# Designing a nanobody against a Psychromonas helix-turn-helix protein

The target is a helix-turn-helix type 11 domain-containing protein from Psychromonas, possibly represented here by a single domain.

Target sequence: MPISRTKTSFYRRLLLAHFIDNGINTVPKIMDEIDIPRRTAQDSIASLKDLDIVCSFKGALKDGEYIIESWGGISKGWVADNIDSMKSQLGY

Starting nanobody: QVQLVESGGGLVQPGRSLRLSCAASGYDFSGYRRAWYRQAPGKQRELVASINSVGTIKYADSVKGRFTISRDNGKNTVYLQMNSLKPEDTAVYYCNVLYDKYWGQGTQVTVSS

The site on the target spans helices and loops. It combines nonpolar and aromatic residues (Leu15, Phe19, Ile24, Ile34, Tyr92), an acidic stretch (Asp32, Glu33, Asp35), the polar His18 and Asn22, and the basic Lys29 and Lys87.

The nanobody initially meets the acidic stretch mainly through its CDR2 loop, with help from CDR1, while CDR3 rests against target Ile24 and Lys29. All structures and outcomes here are computed predictions, not measurements.

Numbering runs sequentially along each chain, without an antibody scheme, and residues below belong to the binder unless marked as the target's. Each mutant is built from and compared with the baseline, the best design so far.

## Mutant 1

What does N52W/L98G/Y99R do to the binder's predicted affinity?

Result: It lowers it. In the baseline, Asn52 hydrogen-bonds to target Asp35 and the backbone of target Asp32, while Leu98 and Tyr99 cover target Ile24. Tryptophan cannot reproduce the small amide's bonding, and glycine and arginine offer less nonpolar surface. Either loss could matter, but the mutant has no reliable modelled placement to inspect.

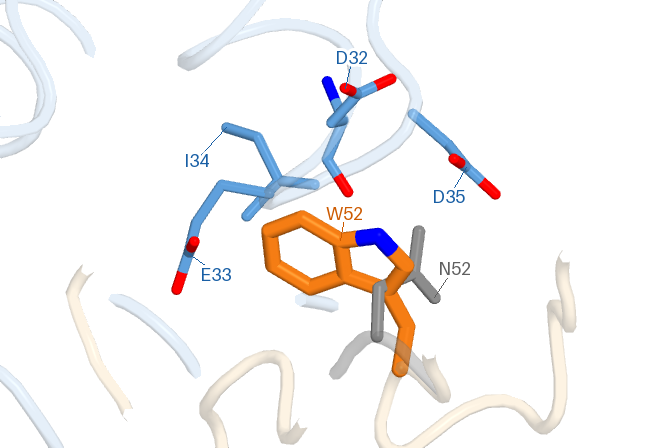
N52W overlaid on the baseline pose near target Asp32, Glu33 and Asp35, with the old side chain gray, the new one orange and target residues blue. Dashes in these pictures mark polar contacts in a single prediction; the discussion ignores those that don't recur across predictions.

## Mutant 2

What happens to binding in the S53T/Y99W/D100F mutant?

Result: It is predicted to go down. Ser53 originally hydrogen-bonds to the backbone of target Glu33, Tyr99 lies against target Ile24 and Lys29, and Asp100 only grazes that lysine. All three replacements add bulk and might crowd the interface, although the mutant's position is too uncertain to tell.

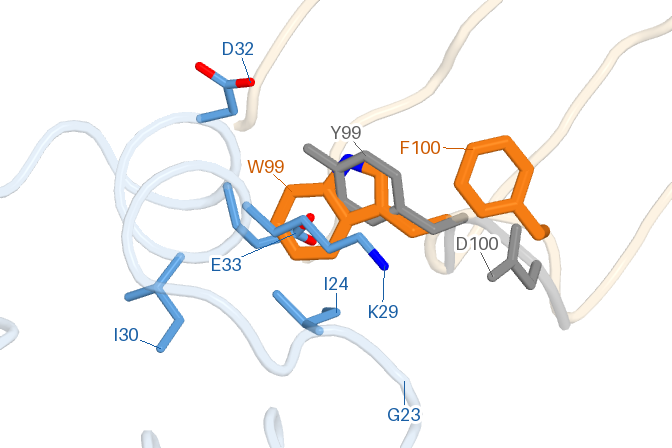
Y99W/D100F overlaid on the baseline pose near target Ile24, Lys29 and Asp32.

## Mutant 3

Is Y32G/N52H an improvement over the baseline for binding the target?

Result: No, it is a predicted step backward. Tyr32 in CDR1 only brushes the target, around its His18 and Phe19, whereas Asn52 bonds directly to the acidic stretch. A histidine ring may fit those bonds poorly, and glycine may loosen CDR1. No dependable complex emerges to distinguish these possibilities.

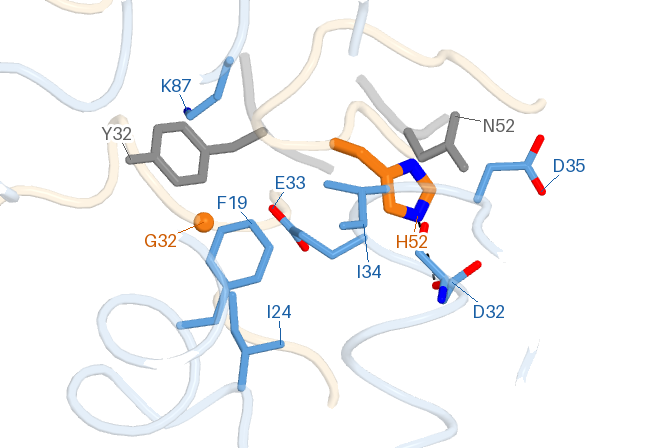
Y32G/N52H with target Phe19, Asp32, Glu33 and Asp35.

## Mutant 4

What does Y32L/N52E/S53N do to affinity for the target?

Result: It lowers the predicted affinity. Besides altering the lightly engaged Tyr32, it replaces Asn52 and Ser53, which both hydrogen-bond to the target's backbone. The new contacts are unresolved, but Glu52 would bring a negative charge beside target Asp32, Glu33 and Asp35, making repulsion plausible.

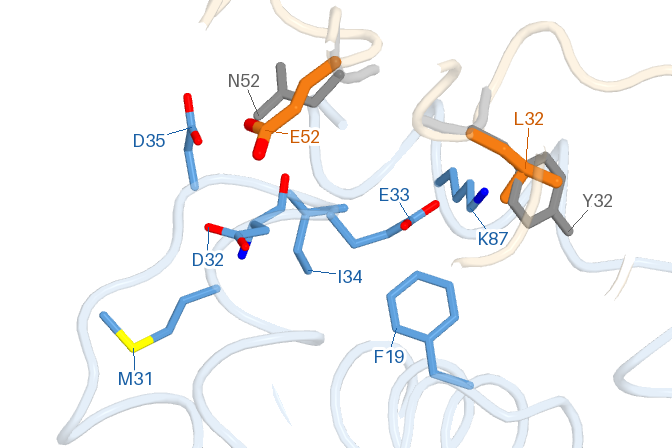
Y32L/N52E overlaid on the baseline pose near target Phe19, Asp32, Glu33 and Asp35.

## Mutant 5

What happens to binding with F29Y/S53W?

Result: It is predicted to go up greatly, and this mutant becomes the baseline. Where Ser53 offers a hydrogen bond, Trp53 nestles among target Leu15, Phe19, Glu33, Ile34, Lys87 and Tyr92, with backbone hydrogen bonds involving that glutamate and lysine. Its broad indole ring suits this largely nonpolar pocket.

Elsewhere, Arg33 gains a salt bridge to target Asp32, Val54 meets target Ile34, and Asp28 escapes the like charge of target Asp84, although Gly31 and Lys101 lose hydrogen bonds. Neither residue at position 29 touches the target steadily, so Trp53 is the likelier contributor, but the pair is not separated.

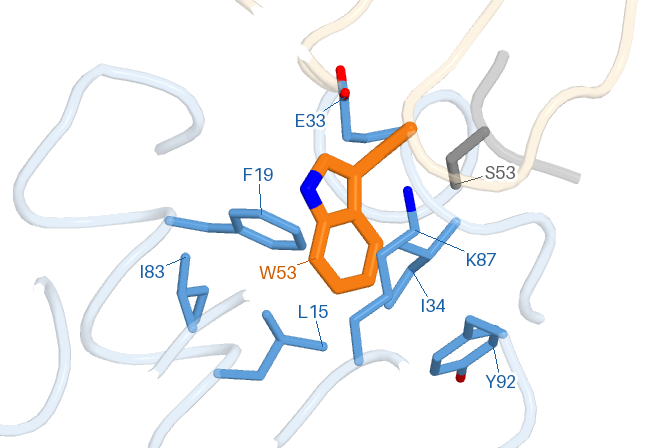
S53W among target Leu15, Phe19, Ile34, Lys87 and Tyr92.

## Mutant 6

Is R33M/Y99L an improvement over this baseline?

Result: No, predicted binding takes a large step backward. Methionine lacks the charge for Arg33's salt bridge to target Asp32. Leucine lacks the ring and hydroxyl of Tyr99, which now touches target Ile24 and Asp32 and hydrogen-bonds to target Lys29 and Glu33. Losing both polar groups may be costly here, though the mutant cannot be placed reliably.

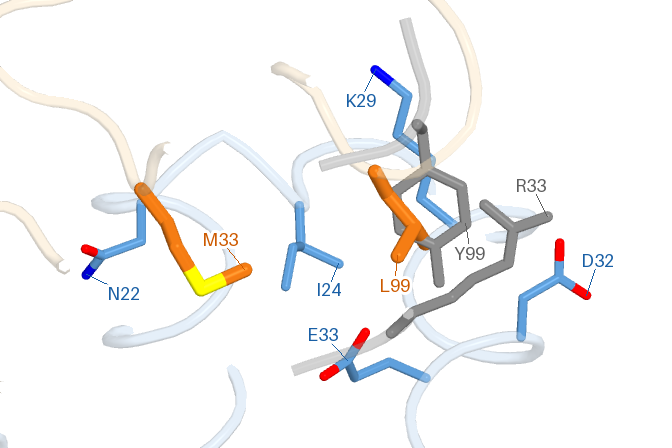
R33M/Y99L with target Ile24, Lys29, Asp32 and Glu33.

## Mutant 7

What does R33V/W53Y do to the binder's expected affinity?

Result: It lowers it sharply. Valine cannot keep Arg33's salt bridge to target Asp32, and tyrosine offers a smaller ring with a polar tip to the pocket around target Leu15 and Phe19. Both could contribute, and no convincing bound arrangement is found.

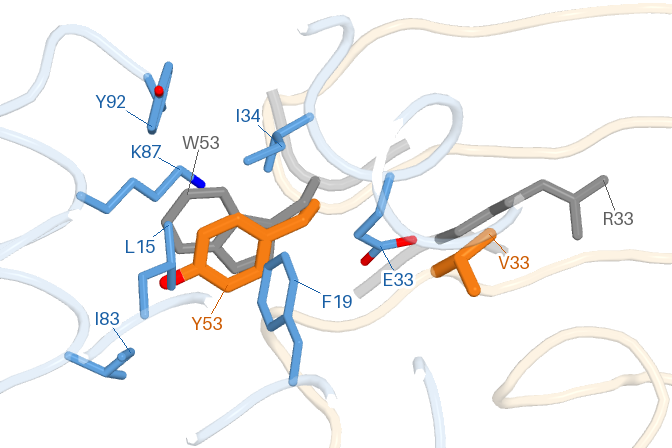
R33V/W53Y with target Leu15, Phe19, Glu33 and Tyr92.

## Mutant 8

What happens to binding with R33Y alone?

Result: It is predicted to go down. Tyr33 preserves the backbone hydrogen bond with target Glu33 but loses the salt bridge to target Asp32. This suggests that positive charge is useful beside the acidic stretch, consistent with the mutants carrying neutral methionine or valine here.

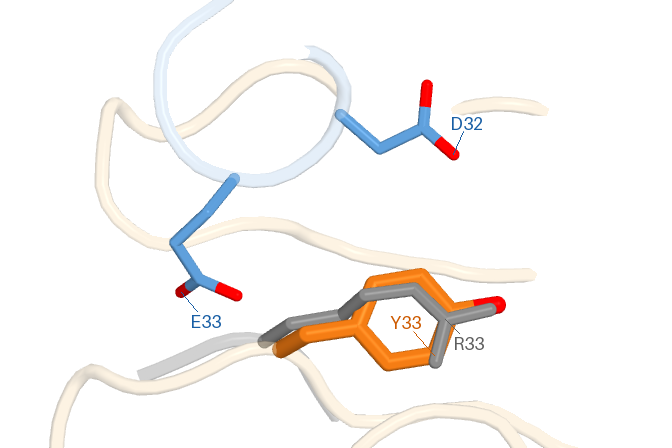
R33Y beside target Asp32 and Glu33.

## Mutant 9

Is V54F an improvement over the baseline?

Result: No, it is a large step backward in predicted binding. Phe54 touches target Ile34 and Tyr92 just as valine does, but neighboring Trp53 loses contact with both. The bulky ring probably disturbs how the tryptophan sits, showing how a substitution can keep its own partners at a neighbor's expense.

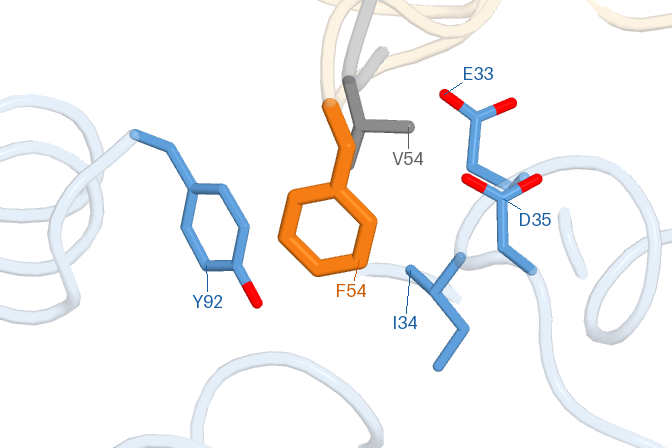
V54F beside target Ile34, Asp35 and Tyr92.

## Mutant 10

What does V54N/T56R do to computed affinity?

Result: It lowers it greatly. Asparagine puts a polar amide where Val54 meets target Ile34 and Tyr92. Arginine might seem a good partner for target Asp35, but Thr56 already hydrogen-bonds to it, and a much longer side chain may overshoot. Both explanations are tentative because the mutant's placement is uncertain.

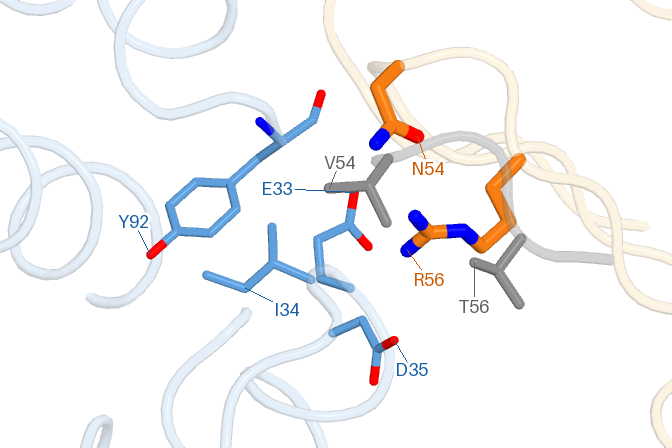
V54N/T56R with target Ile34, Asp35 and Tyr92.

## Mutant 11

What happens to binding in the W53G/L98R mutant?

Result: It is expected to fall steeply. Glycine removes the entire ring that occupies the target's pocket, while arginine puts a charge where Leu98 leans on target Ile24. Nonpolar contact probably suffers in both CDR2 and CDR3, and the model settles on no clear complex.

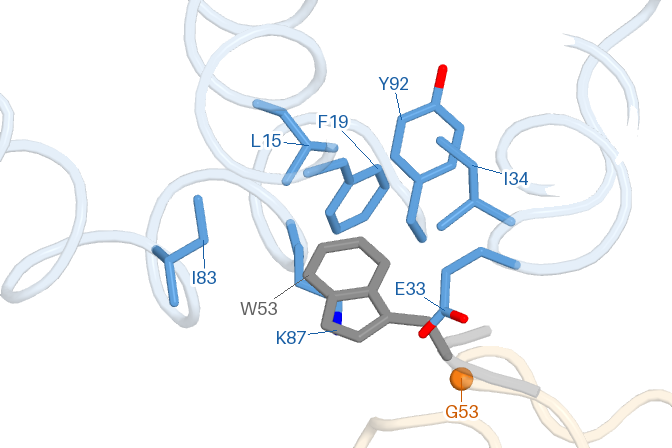
W53G among target Leu15, Phe19, Ile34 and Tyr92.

## Mutant 12

Is Y32S/V54I/Y99T an improvement over the baseline?

Result: Yes, it is a predicted improvement, and all three substitutions carry forward. Ile54 keeps valine's partners, reaches target Asp35 and forms a main-chain hydrogen bond with target Glu33. Thr99 trades tyrosine's broad contacts for a close, hydrogen-bonded fit against target Asp32.

Ser32 touches target Ile24 and gives up Tyr32's contacts with target His18, Phe19 and Asn22. Tyr29 now bonds to that histidine and Tyr27 to that asparagine's backbone, suggesting that the smaller residue lets CDR1 resettle. The gain comes despite Arg33 and Lys58 losing salt bridges to target Asp32 and Trp53 losing contact with target Tyr92. No single substitution can take the credit.

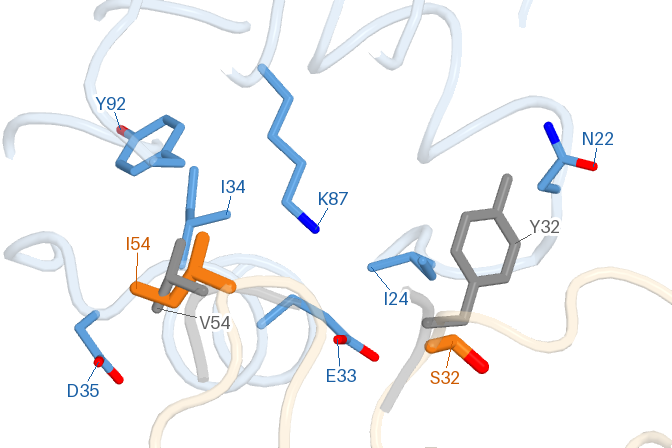
Y32S/V54I with target Asn22, Ile24, Ile34, Asp35 and Tyr92.

## Mutant 13

What does W53S/I54V do to predicted affinity?

Result: It lowers it substantially. Both positions revert to their starting residues, and the binding geometry becomes uncertain. Serine cannot span target Leu15, Phe19 and Ile34 as tryptophan does. Since valine works beside Trp53 in mutant 5, the missing indole is the likelier cause.

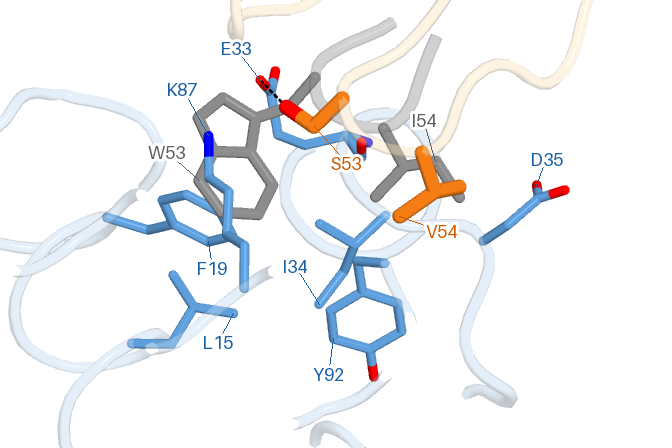
W53S/I54V with target Leu15, Phe19, Ile34 and Asp35.

## Mutant 14

What happens to binding with K101S?

Result: It is predicted to go up, and this mutant becomes the baseline. Lys101 in CDR3 forms a salt bridge with target Glu65 but also presses against the like-charged target Lys29. Ser101 hydrogen-bonds to that lysine instead. Replacing repulsion with a polar bond apparently outweighs losing both the salt bridge and Leu98's contact with target Ile24.

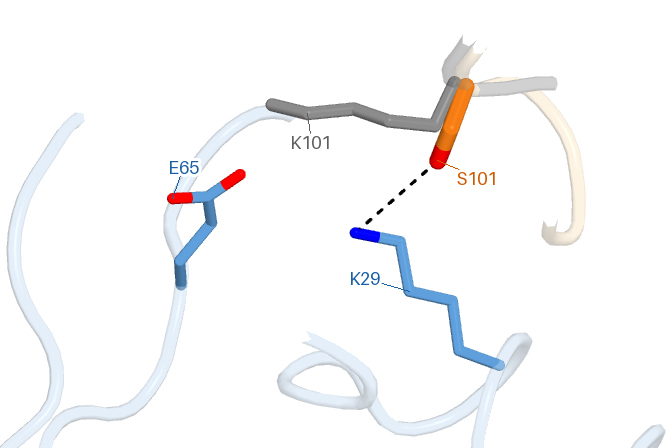
K101S with target Lys29 and Glu65.

## Mutant 15

Is Y29V an improvement over this baseline?

Result: No, predicted binding is far weaker. Tyr29 now hydrogen-bonds to target His18 and lies across target His18, Asn22 and Ile24. Valine has neither the reach nor the hydroxyl, which probably explains why the mutant finds no well-defined placement. A position with no steady contact at the start has become important.

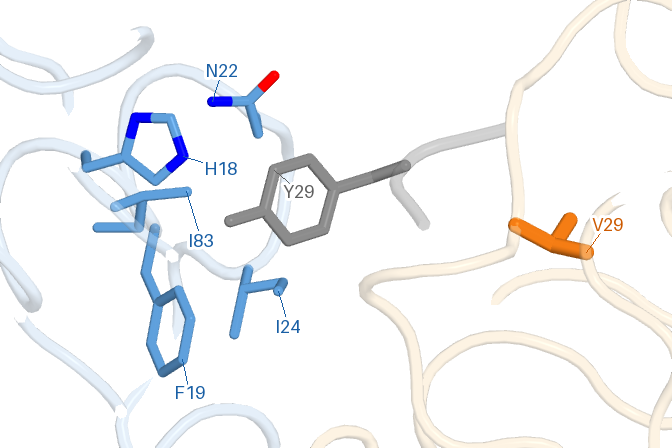
Y29V overlaid on the baseline pose near target His18, Asn22 and Ile24.

## Mutant 16

What does T56R/L98R do to expected affinity?

Result: It lowers it sharply. Thr56 hydrogen-bonds to target Asp35, and Leu98 now rests against target Lys29. Arg56 may be too long for its spot, while Arg98 could restore repulsion with that lysine. The mutant's own contacts cannot be assigned reliably.

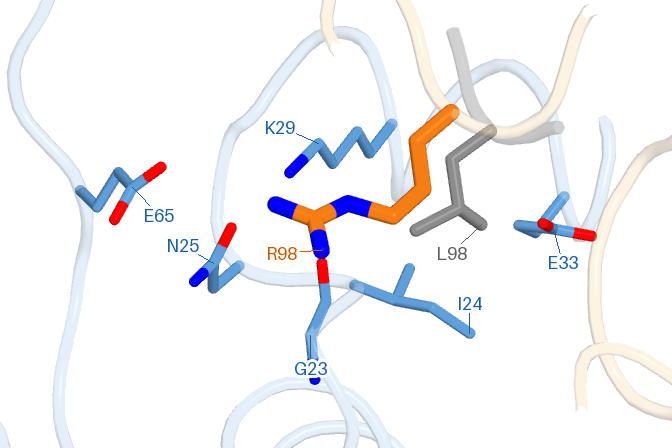
L98R overlaid on the baseline pose near target Ile24, Lys29 and Glu65.

## Mutant 17

What happens to binding in the Y27S/Y29N/W53F mutant?

Result: It is predicted to drop greatly. Ser27 loses the hydrogen bond to target Asn22's backbone, and Asn29 keeps none of tyrosine's steady contacts. Phe53 stays in the pocket with its backbone bonds intact, exchanging target Ile34 for target Ile83 and Tyr92.

Elsewhere, Leu98 gains contacts, but Thr99 loses some and Arg71 approaches the like-charged target Lys87. The missing CDR1 tyrosines are a plausible cause, in line with mutant 15, so phenylalanine's own effect remains unknown.

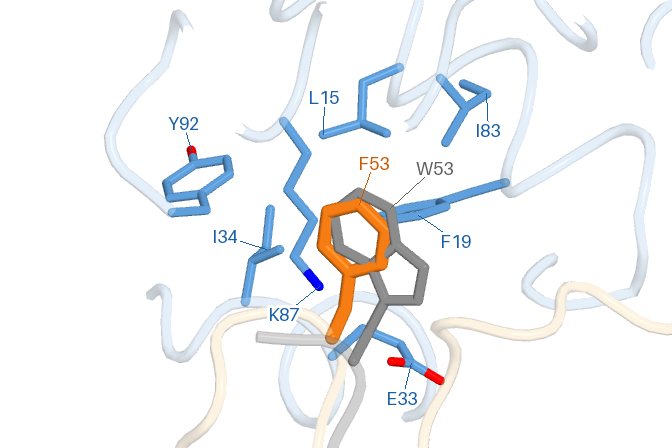
W53F among target Leu15, Phe19, Ile34, Ile83 and Tyr92.

## Mutant 18

Is W53S/I54V/L98R an improvement over the baseline?

Result: No, it is a large predicted step backward. The CDR2 substitutions remove the indole from the pocket and shorten the side chain beside target Ile34, as in mutant 13. Arg98 adds a positive charge near target Lys29. With no trustworthy bound structure, their contributions remain unclear.

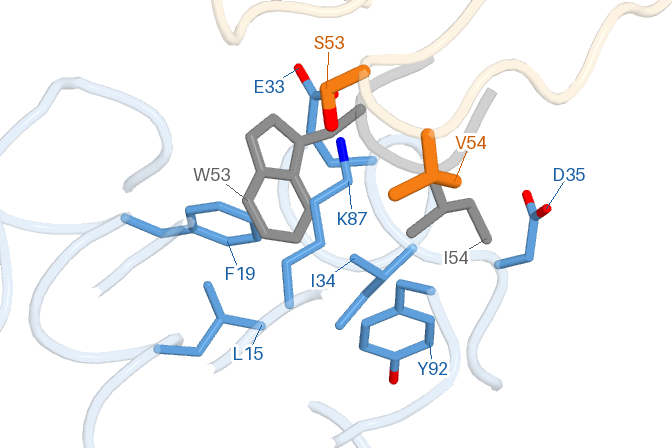
W53S/I54V overlaid on the baseline pose near target Leu15, Phe19, Ile34 and Tyr92.

## What this target wants from a binder

The best design is mutant 14, which carries F29Y/Y32S/S53W/V54I/Y99T/K101S. It has a confidently modelled interface and is predicted to bind far better than the starting nanobody.

Final sequence: QVQLVESGGGLVQPGRSLRLSCAASGYDYSGSRRAWYRQAPGKQRELVASINWIGTIKYADSVKGRFTISRDNGKNTVYLQMNSLKPEDTAVYYCNVLTDSYWGQGTQVTVSS

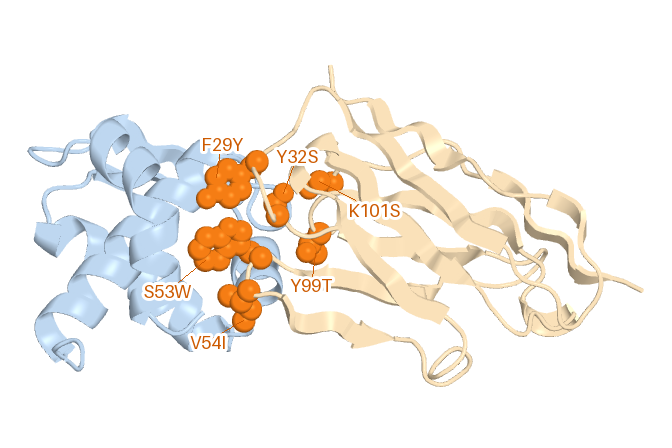
The final complex, with the target pale blue, the binder pale orange and side chains that differ from the start as orange spheres.

In CDR2, the predictions favor tryptophan at position 53, against target Leu15, Phe19 and Ile34, with a moderately sized aliphatic neighbor such as Ile54. The short, polar Asn52 and Thr56 flank this pair and hydrogen-bond to the acidic stretch, although neither is tested alone.

In CDR1, they favor Tyr29 against target His18, Asn22 and Ile24, accompanied by Tyr27 and a small Ser32. Arginine fares best among the residues tried at position 33, even though its salt bridge does not persist. In CDR3, they favor uncharged side chains near target Lys29: leucine at 98 and small hydroxyl-bearing residues at 99 and 101.

The predictions argue most directly against valine at 29, tyrosine at 33, a bulky ring at 54 and lysine at 101. Combined substitutions also caution against shrinking Trp53, replacing Asn52, or placing arginine at 56 or 98.